The target is a PspA/IM30 family protein from a Gammaproteobacteria bacterium, and the sequence used here may be one domain of it. Proteins of this family help bacteria maintain their membranes. The binder is a nanobody of 123 residues, which reaches its target mainly through three loops, CDR1, CDR2 and CDR3. The structures and outcomes below are all computed predictions; no assay has measured any of them.

Target sequence: MALINRVSRLFTADFHAVLDRIEEPDVLLRQAVREMEDDLAQVGQQIKWLARERDDLVRRQADTERSLGEIGEQLDVCFRSDEEQLARTLIRRRLEVERLARQLAARLNTNEKELGQRRSAVEENSRRLESMRTKVALLGEGVGDESFREAAIDRDVHVSEEEVEVAFLCEQRLREQQRRAQS
Starting nanobody: QVQLQESGGGLVQAGSSLRLACAATGSTFNINRMGWYRQAPGKQRGMVAIIFNSGGTDYADSVKGRFTISRDNAKNTVYLQMNSLKPEDTATYYCHALAVDDDDDDDEAYDYWGQGTQVTVSS

Backbone model:
């Protein structure tokens, strides 16, 4: 995850100026795309499991409502028939079912919060991945061919946090390469 | 705290339609599910329809195919569309919300009820 967060930031900067400083930048970027794809697949599996749990919790809550309805009908009969001991037994069961329903509601609330967080993260990272795939494809097609027909499609002088982070990671890699060459 | 206000009840003839509405106010972000319950004289209050945050619904067997629960998230309002009404649908209808209070030290769910709206179906 830390490498992926750092590498995803590489794709928001002026990557030609940065990539010219990196040994084999196409290999680094392709590896970063693969790792990001794997991480998104893992989060996607977590979302599937949470959604299955959500559906199970919803079904179990519906089951408690059915049980409460059945108990209520039985209580109606018991009070018409003056069956006090049976009524007390049914009331105990109703209280137990009501307690279970509240526990299920609490778990469902937590599940829905977790599910929302994971879905938001996937949406953001999916947009980043598509941008990275585009830039990697342009880099791979640039050999012997003009890879930029309408270069500088993004002529906005705005600098995003992602562009700053890409510049930082590239600077960090260059300094690490220089350190290894000295040793 | 959640407050619920029902509207839309009344006297109608068998075969008619009626739409109930329930507006929720207060700490509505904690609501886990909402629903409609009904109580006829001498009977226990029983579930009619419920709707979860996911959009999942469940209905009492006696109303399946005739009643539809829906939610307008922008207004925090839940509706019950009641079609093909029968005299046995005559009851007081209550809006219900089940909410989880994250600030509660027990992490427990709480039931909130409206005051009820009368639906009477004449033959």

The site lies on the target's helices, where small and greasy residues such as V58, A62 and A105 sit among charged ones such as E65, R66, R102 and E112. In the starting model, the binder's CDR1 residue R33 pairs with the target's E65, its CDR2 residue D58 pairs with the target's R66, and its CDR3 residue D111 pairs with the target's R102. The binder's F52 lies against the target's V58 and Q61. This starting design is the first reference, and a mutant replaces it only if it is predicted to bind better.

Problem: The first mutant carries F52Q in CDR2 with V100L and A109Q in CDR3. Do these swaps improve binding, or are they a liability?

Solution: They're a large liability, by prediction, and the reference stays. In the reference, F52 packs on the target's V58 and Q61, V100 on N109, and A109 on R102. The mutant gives no pose the model trusts, so its new contacts can't be read. One likely factor is F52Q, which puts a polar side chain where an aromatic ring had covered greasy V58, but the three swaps aren't separated.

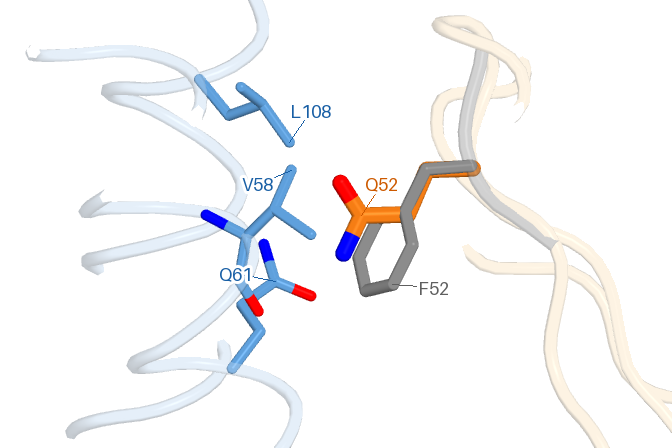
Close-up of F52Q laid onto the earlier design's pose, with the old side chain in gray, the new one in orange and the target's V58, Q61 and L108 in blue. Each close-up shows one of several predicted models, with close polar atoms joined by dashes; the text goes by what most predictions agree on, which may be fewer bonds.

Problem: Rate R33Y in CDR1 together with N53W in CDR2 as a modification to the binder's binding.

Solution: Very harmful, most likely; the reference is unchanged. R33 hydrogen-bonds to the target's Q61 and forms a salt bridge with E65, while N53 hydrogen-bonds to E112. The mutant's pose is too uncertain to show what replaces them. Tyrosine has no positive charge to offer E65, which probably hurts, though N53W may share the blame.

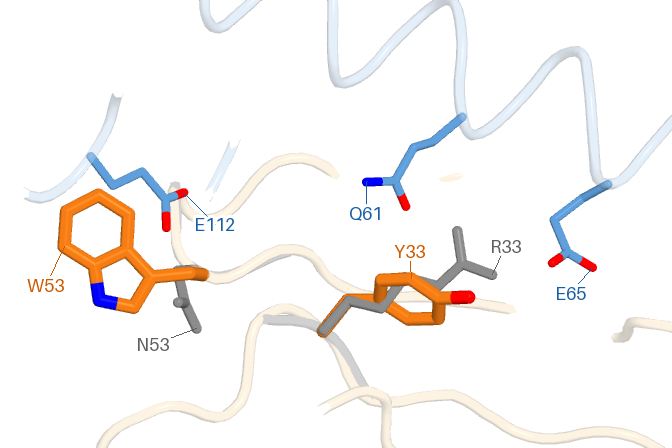
Close-up of R33Y and N53W laid onto the earlier design's pose, with the target's Q61, E65 and E112.

Problem: The next mutant has two CDR2 swaps, G56Y and D58E. Does it bind the target less well than the reference?

Solution: No, it is predicted to bind better, and it becomes the new reference. G56 makes no steady contact, whereas Y56 packs on the target's V58. E58 keeps what D58 had: packing on A62 and a salt bridge with R66. Elsewhere, N32 loses a hydrogen bond to the backbone of A105, and Y37 no longer packs on E65. The added aromatic contact probably outweighs these losses, but the swaps come as a pair, so neither earns the credit alone.

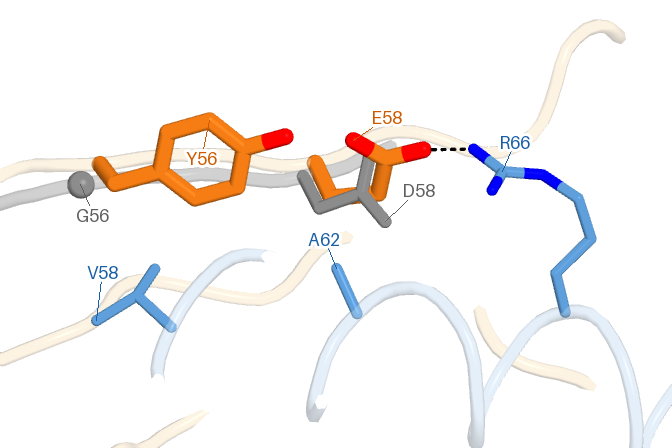
Close-up of G56Y and D58E, with the target's V58, A62 and R66.

Problem: With Y56 and E58 now in the reference, what do F52L and N53F in CDR2, plus L98A in CDR3, do to the strength of the complex?

Solution: They weaken it greatly, according to the model, so the reference holds. F52 packs on the target's V58 and Q61, N53 hydrogen-bonds to and packs on E112, and L98 packs on A105. No dependable pose emerges for the mutant. N53F gives up a polar side chain that could hydrogen-bond to charged E112, a plausible part of the damage; the other two swaps can't be cleared.

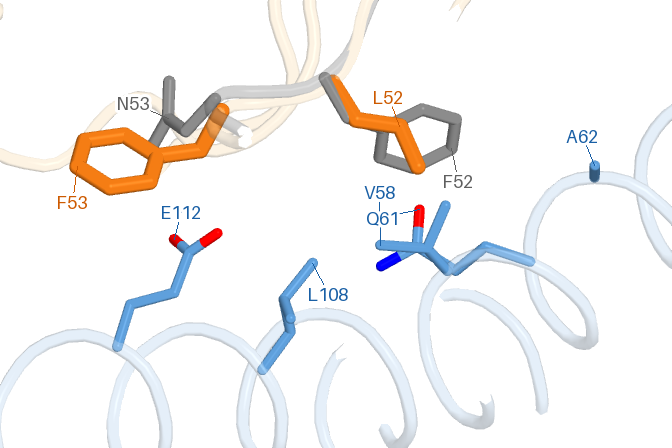
Close-up of F52L and N53F laid onto the earlier design's pose, with the target's V58, Q61, A62, L108 and E112.

Problem: Do S54G in CDR2 and L98Y and V100N in CDR3 improve binding, or are they a liability?

Solution: They're predicted to be a liability, and the reference is kept. Here the binder settles in a different pose. S54 had packed on the target's R54, but G54 only grazes R60 and R107. L98 had packed on A105; Y98 instead packs on E114 and hydrogen-bonds to R118. V100 had packed on N109, and N100 holds nothing steadily. New contacts from Y98 evidently don't make up for the rest, and the shifted pose makes it impossible to single out one swap.

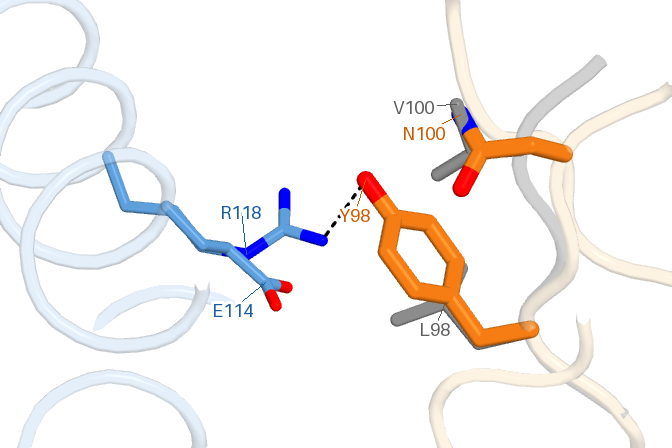
Close-up of L98Y and V100N, with the old binder laid onto the new pose and the target's E114 and R118.

Problem: Rate N32D and R33L in CDR1, combined with I50L in CDR2, as a modification to the binder's binding.

Solution: Very harmful, most likely, and the reference remains. N32 packs on the target's A105, R33 hydrogen-bonds to Q61 and forms a salt bridge with E65, and I50 has only a glancing contact with E65. The mutant's placement can't be relied on. R33L removes the positive charge that pairs with E65, a probable cost, though it isn't tested alone.

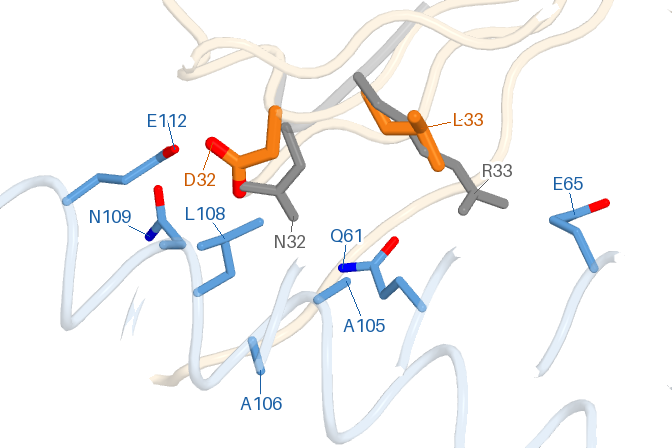
Close-up of N32D and R33L laid onto the earlier design's pose, with the target's Q61, E65, A105, A106, L108, N109 and E112.

Problem: Does the mutant with I50T and N53R in CDR2 and A109T in CDR3 bind the target less well than the reference?

Solution: Yes, far less well by prediction; the reference stands. N53 hydrogen-bonds to the target's E112 and packs on it. A109 packs on R102 and makes a hydrogen bond to it through its own backbone. I50 touches E65 only lightly. The model has no firm pose for the mutant. An arginine at 53 might have been expected to attract E112, so the contacts don't explain the size of the loss.

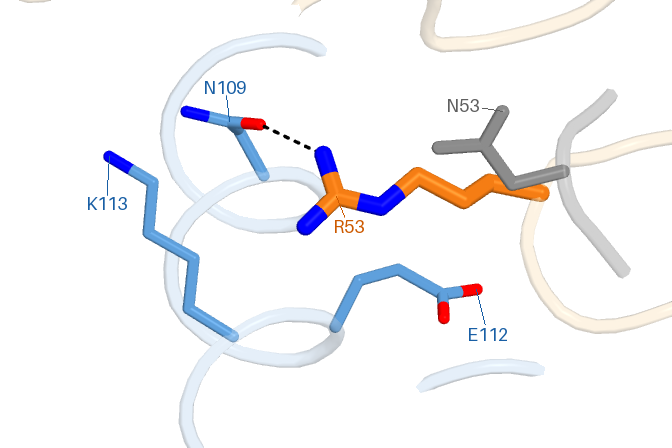
Close-up of N53R, with the target's N109, E112 and K113.

Problem: What do F52Y in CDR2 and Y110F in CDR3 do to the strength of the complex?

Solution: They weaken it greatly, the prediction says, and the reference carries on. F52 packs on the target's V58 and Q61, while Y110 makes only slight contact with R102. The mutant's pose is left unresolved. F52Y keeps the ring but adds a polar hydroxyl, which may sit poorly near greasy V58. That is a tentative reading, since Y110F changes too.

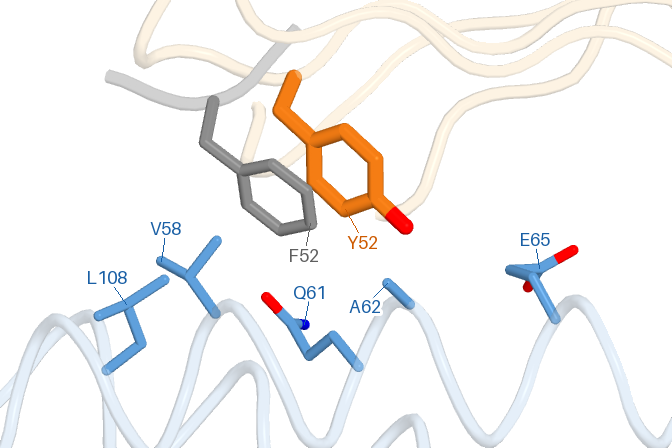
Close-up of F52Y, with the target's V58, Q61, A62, E65 and L108.

Problem: Do N53V and E58V in CDR2, with Y110F in CDR3, improve binding, or are they a liability?

Solution: They're a liability, by prediction, and the reference doesn't change. V53 still packs on the target's E112 but loses the hydrogen bond N53 made. V58 still packs on A62 but loses E58's salt bridge with R66. F110 gives up Y110's faint contact with R102, and N30 loses its hydrogen bond to N109. V100 and D107 gain packing on A106, which doesn't compensate. Swapping polar and charged side chains for greasy valines probably costs more than it brings, though no single swap is isolated.

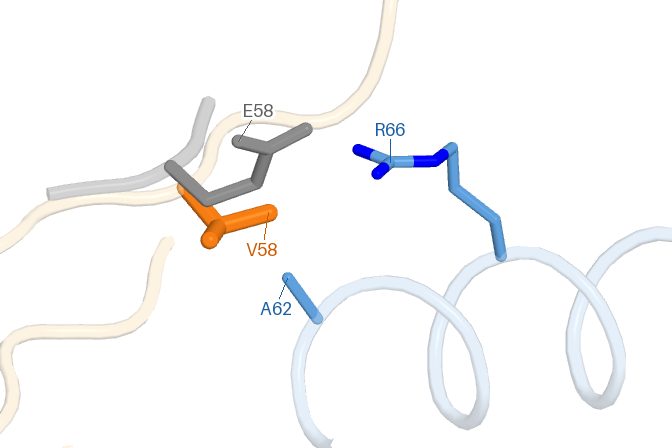
Close-up of E58V, with the target's A62 and R66.

Problem: Rate I50R in CDR2, with L98P and Y110K in CDR3, as a modification to the binder's binding.

Solution: Very harmful, most likely, so the reference is retained. I50 brushes the target's E65, L98 packs on A105, and Y110 lightly touches R102. The mutant yields no trustworthy pose. Y110K brings a positive charge near positively charged R102, so repulsion is one possible cause; the data don't separate it from the other swaps.

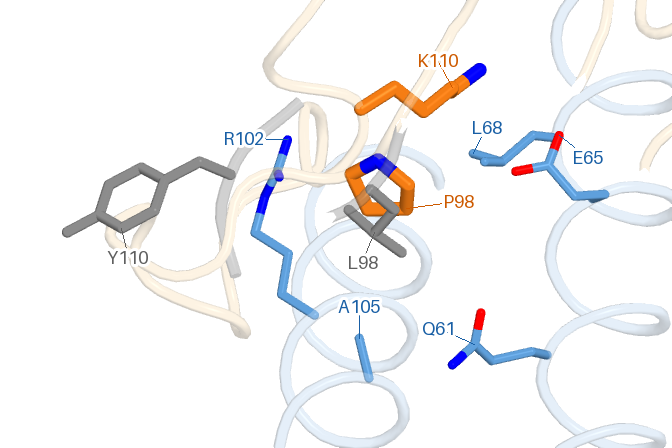
Close-up of L98P and Y110K laid onto the earlier design's pose, with the target's Q61, E65, L68, R102 and A105.

Problem: Does the mutant with N32F in CDR1 and E58L in CDR2 bind the target less well than the reference?

Solution: Yes, less well by prediction, and the reference stays in place. The binder takes up a different pose. N32 had packed on the target's A105, while F32 packs on Q61 and A62. E58 had packed on A62 and paired with R66, while L58 packs on E98 and A101. Leucine can't form a salt bridge, so losing the R66 pairing is a likely cost, but N32F may contribute to the shift as well.

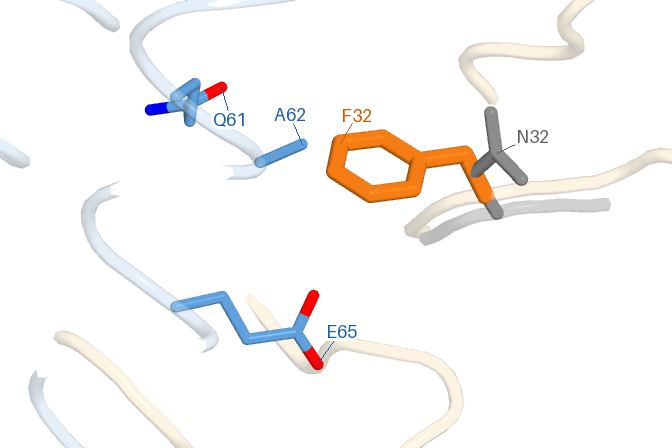
Close-up of N32F, with the old binder laid onto the new pose and the target's Q61, A62 and E65.

Problem: What do F29S and N30G in CDR1, together with L98P in CDR3, do to the strength of the complex?

Solution: They strengthen it, according to the model, and this mutant becomes the new reference. S29 and G30 barely meet the target's N109, so N30's hydrogen bond there is gone. P98 still packs on A105, as L98 did. N32 moves its packing from A105 to L108 and N109, and Y37 packs on E65 again. R33 and A109 lose their packing on E65 and R102. With gains and losses this mixed, the contacts don't fully explain the improvement, and credit can't be divided among the three swaps.

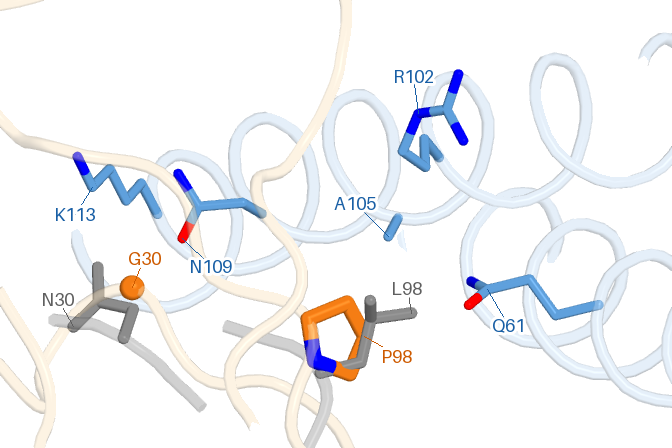
Close-up of N30G and L98P, with the target's Q61, R102, A105, N109 and K113.

Problem: The reference now also carries S29, G30 and P98. Do R33S in CDR1 and F52I in CDR2 improve binding, or are they a liability?

Solution: They're a large liability, by prediction, and the reference is unchanged. R33 hydrogen-bonds to the target's Q61 and forms a salt bridge with E65; F52 packs on V58, Q61 and L108. The model can't place the mutant with confidence. Serine is short and uncharged, so it can't replace arginine's pairing with E65, a probable cause alongside the loss of the ring at 52.

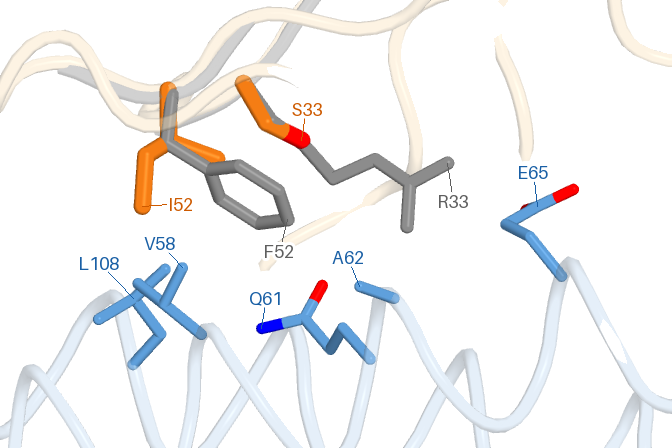
Close-up of R33S and F52I laid onto the earlier design's pose, with the target's V58, Q61, A62, E65 and L108.

Problem: Rate N32Q in CDR1 and Y56G in CDR2 as a modification to the binder's binding.

Solution: Very harmful, most likely; the reference is kept. N32 packs on the target's L108, N109 and E112, and Y56 packs on V58. The mutant's pose is not one to trust. Glycine has no side chain to cover V58, which plausibly hurts, but N32Q changes at the same time.

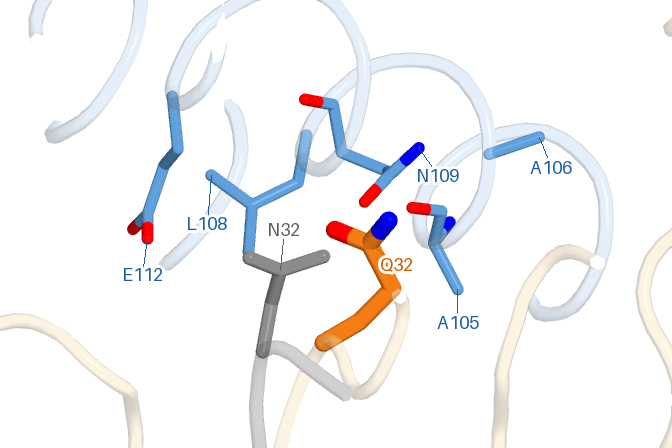
Close-up of N32Q laid onto the earlier design's pose, with the target's A105, A106, L108, N109 and E112.

Problem: Does the mutant with N32R in CDR1 and A109P and D111K in CDR3 bind the target less well than the reference?

Solution: Yes, far less well by prediction, so the reference survives. N32 packs on the target's L108, N109 and E112, A109 shares a backbone-to-backbone hydrogen bond with R102, and D111 packs on R102. No reliable pose appears for the mutant. D111K sets a positive charge near R102 in place of a negative one, so repulsion is a reasonable suspect, though not the only one.

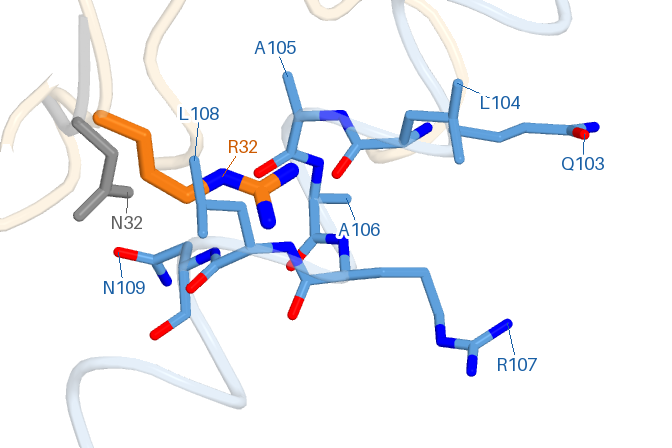
Close-up of N32R laid onto the earlier design's pose, with the target's Q103, L104, A105, A106, R107, L108 and N109.

The overall best is therefore the mutant with F29S, N30G and L98P, built on G56Y and D58E. It is predicted to bind far better than the starting nanobody.

Final nanobody: QVQLQESGGGLVQAGSSLRLACAATGSTSGINRMGWYRQAPGKQRGMVAIIFNSGYTEYADSVKGRFTISRDNAKNTVYLQMNSLKPEDTATYYCHAPAVDDDDDDDEAYDYWGQGTQVTVSS

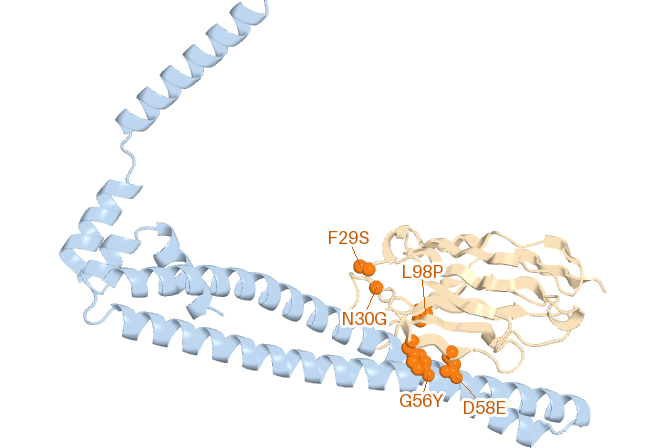
The whole final complex, with the target in pale blue, the binder in pale orange and the side chains that differ from the start as orange spheres.

What does this target want from a binder? The predictions favor matching its charges. At binder position 33 they favor arginine, facing the target's E65 and Q61; tyrosine, leucine and serine all appear in much weaker mutants. At 58 they favor an acid facing R66, and valine and leucine both appear in weaker ones. Near R99 and R102, the acids E108 and D111 fit the same logic, though E108 is never varied and D111 only once, in company.

Between the charges, the predictions favor phenylalanine at 52 against V58, Q61 and L108; glutamine, leucine, tyrosine and isoleucine all accompany large losses. Tyrosine at 56 adds cover over V58. Asparagine suits both 32, beside L108 and N109, and 53, beside E112, since every replacement tried there comes with a loss. Small alanine at 109 is also best left alone. Proline at 98 belongs to the best design, yet it also appears in a failed mutant, so its value depends on its company or remains unproven.

What to avoid, on these predictions, is losing the charge at 33 or 58, replacing the ring at 52, or adding positive charge near R102. Most swaps are tested in groups, so these are well-founded leads, not isolated effects.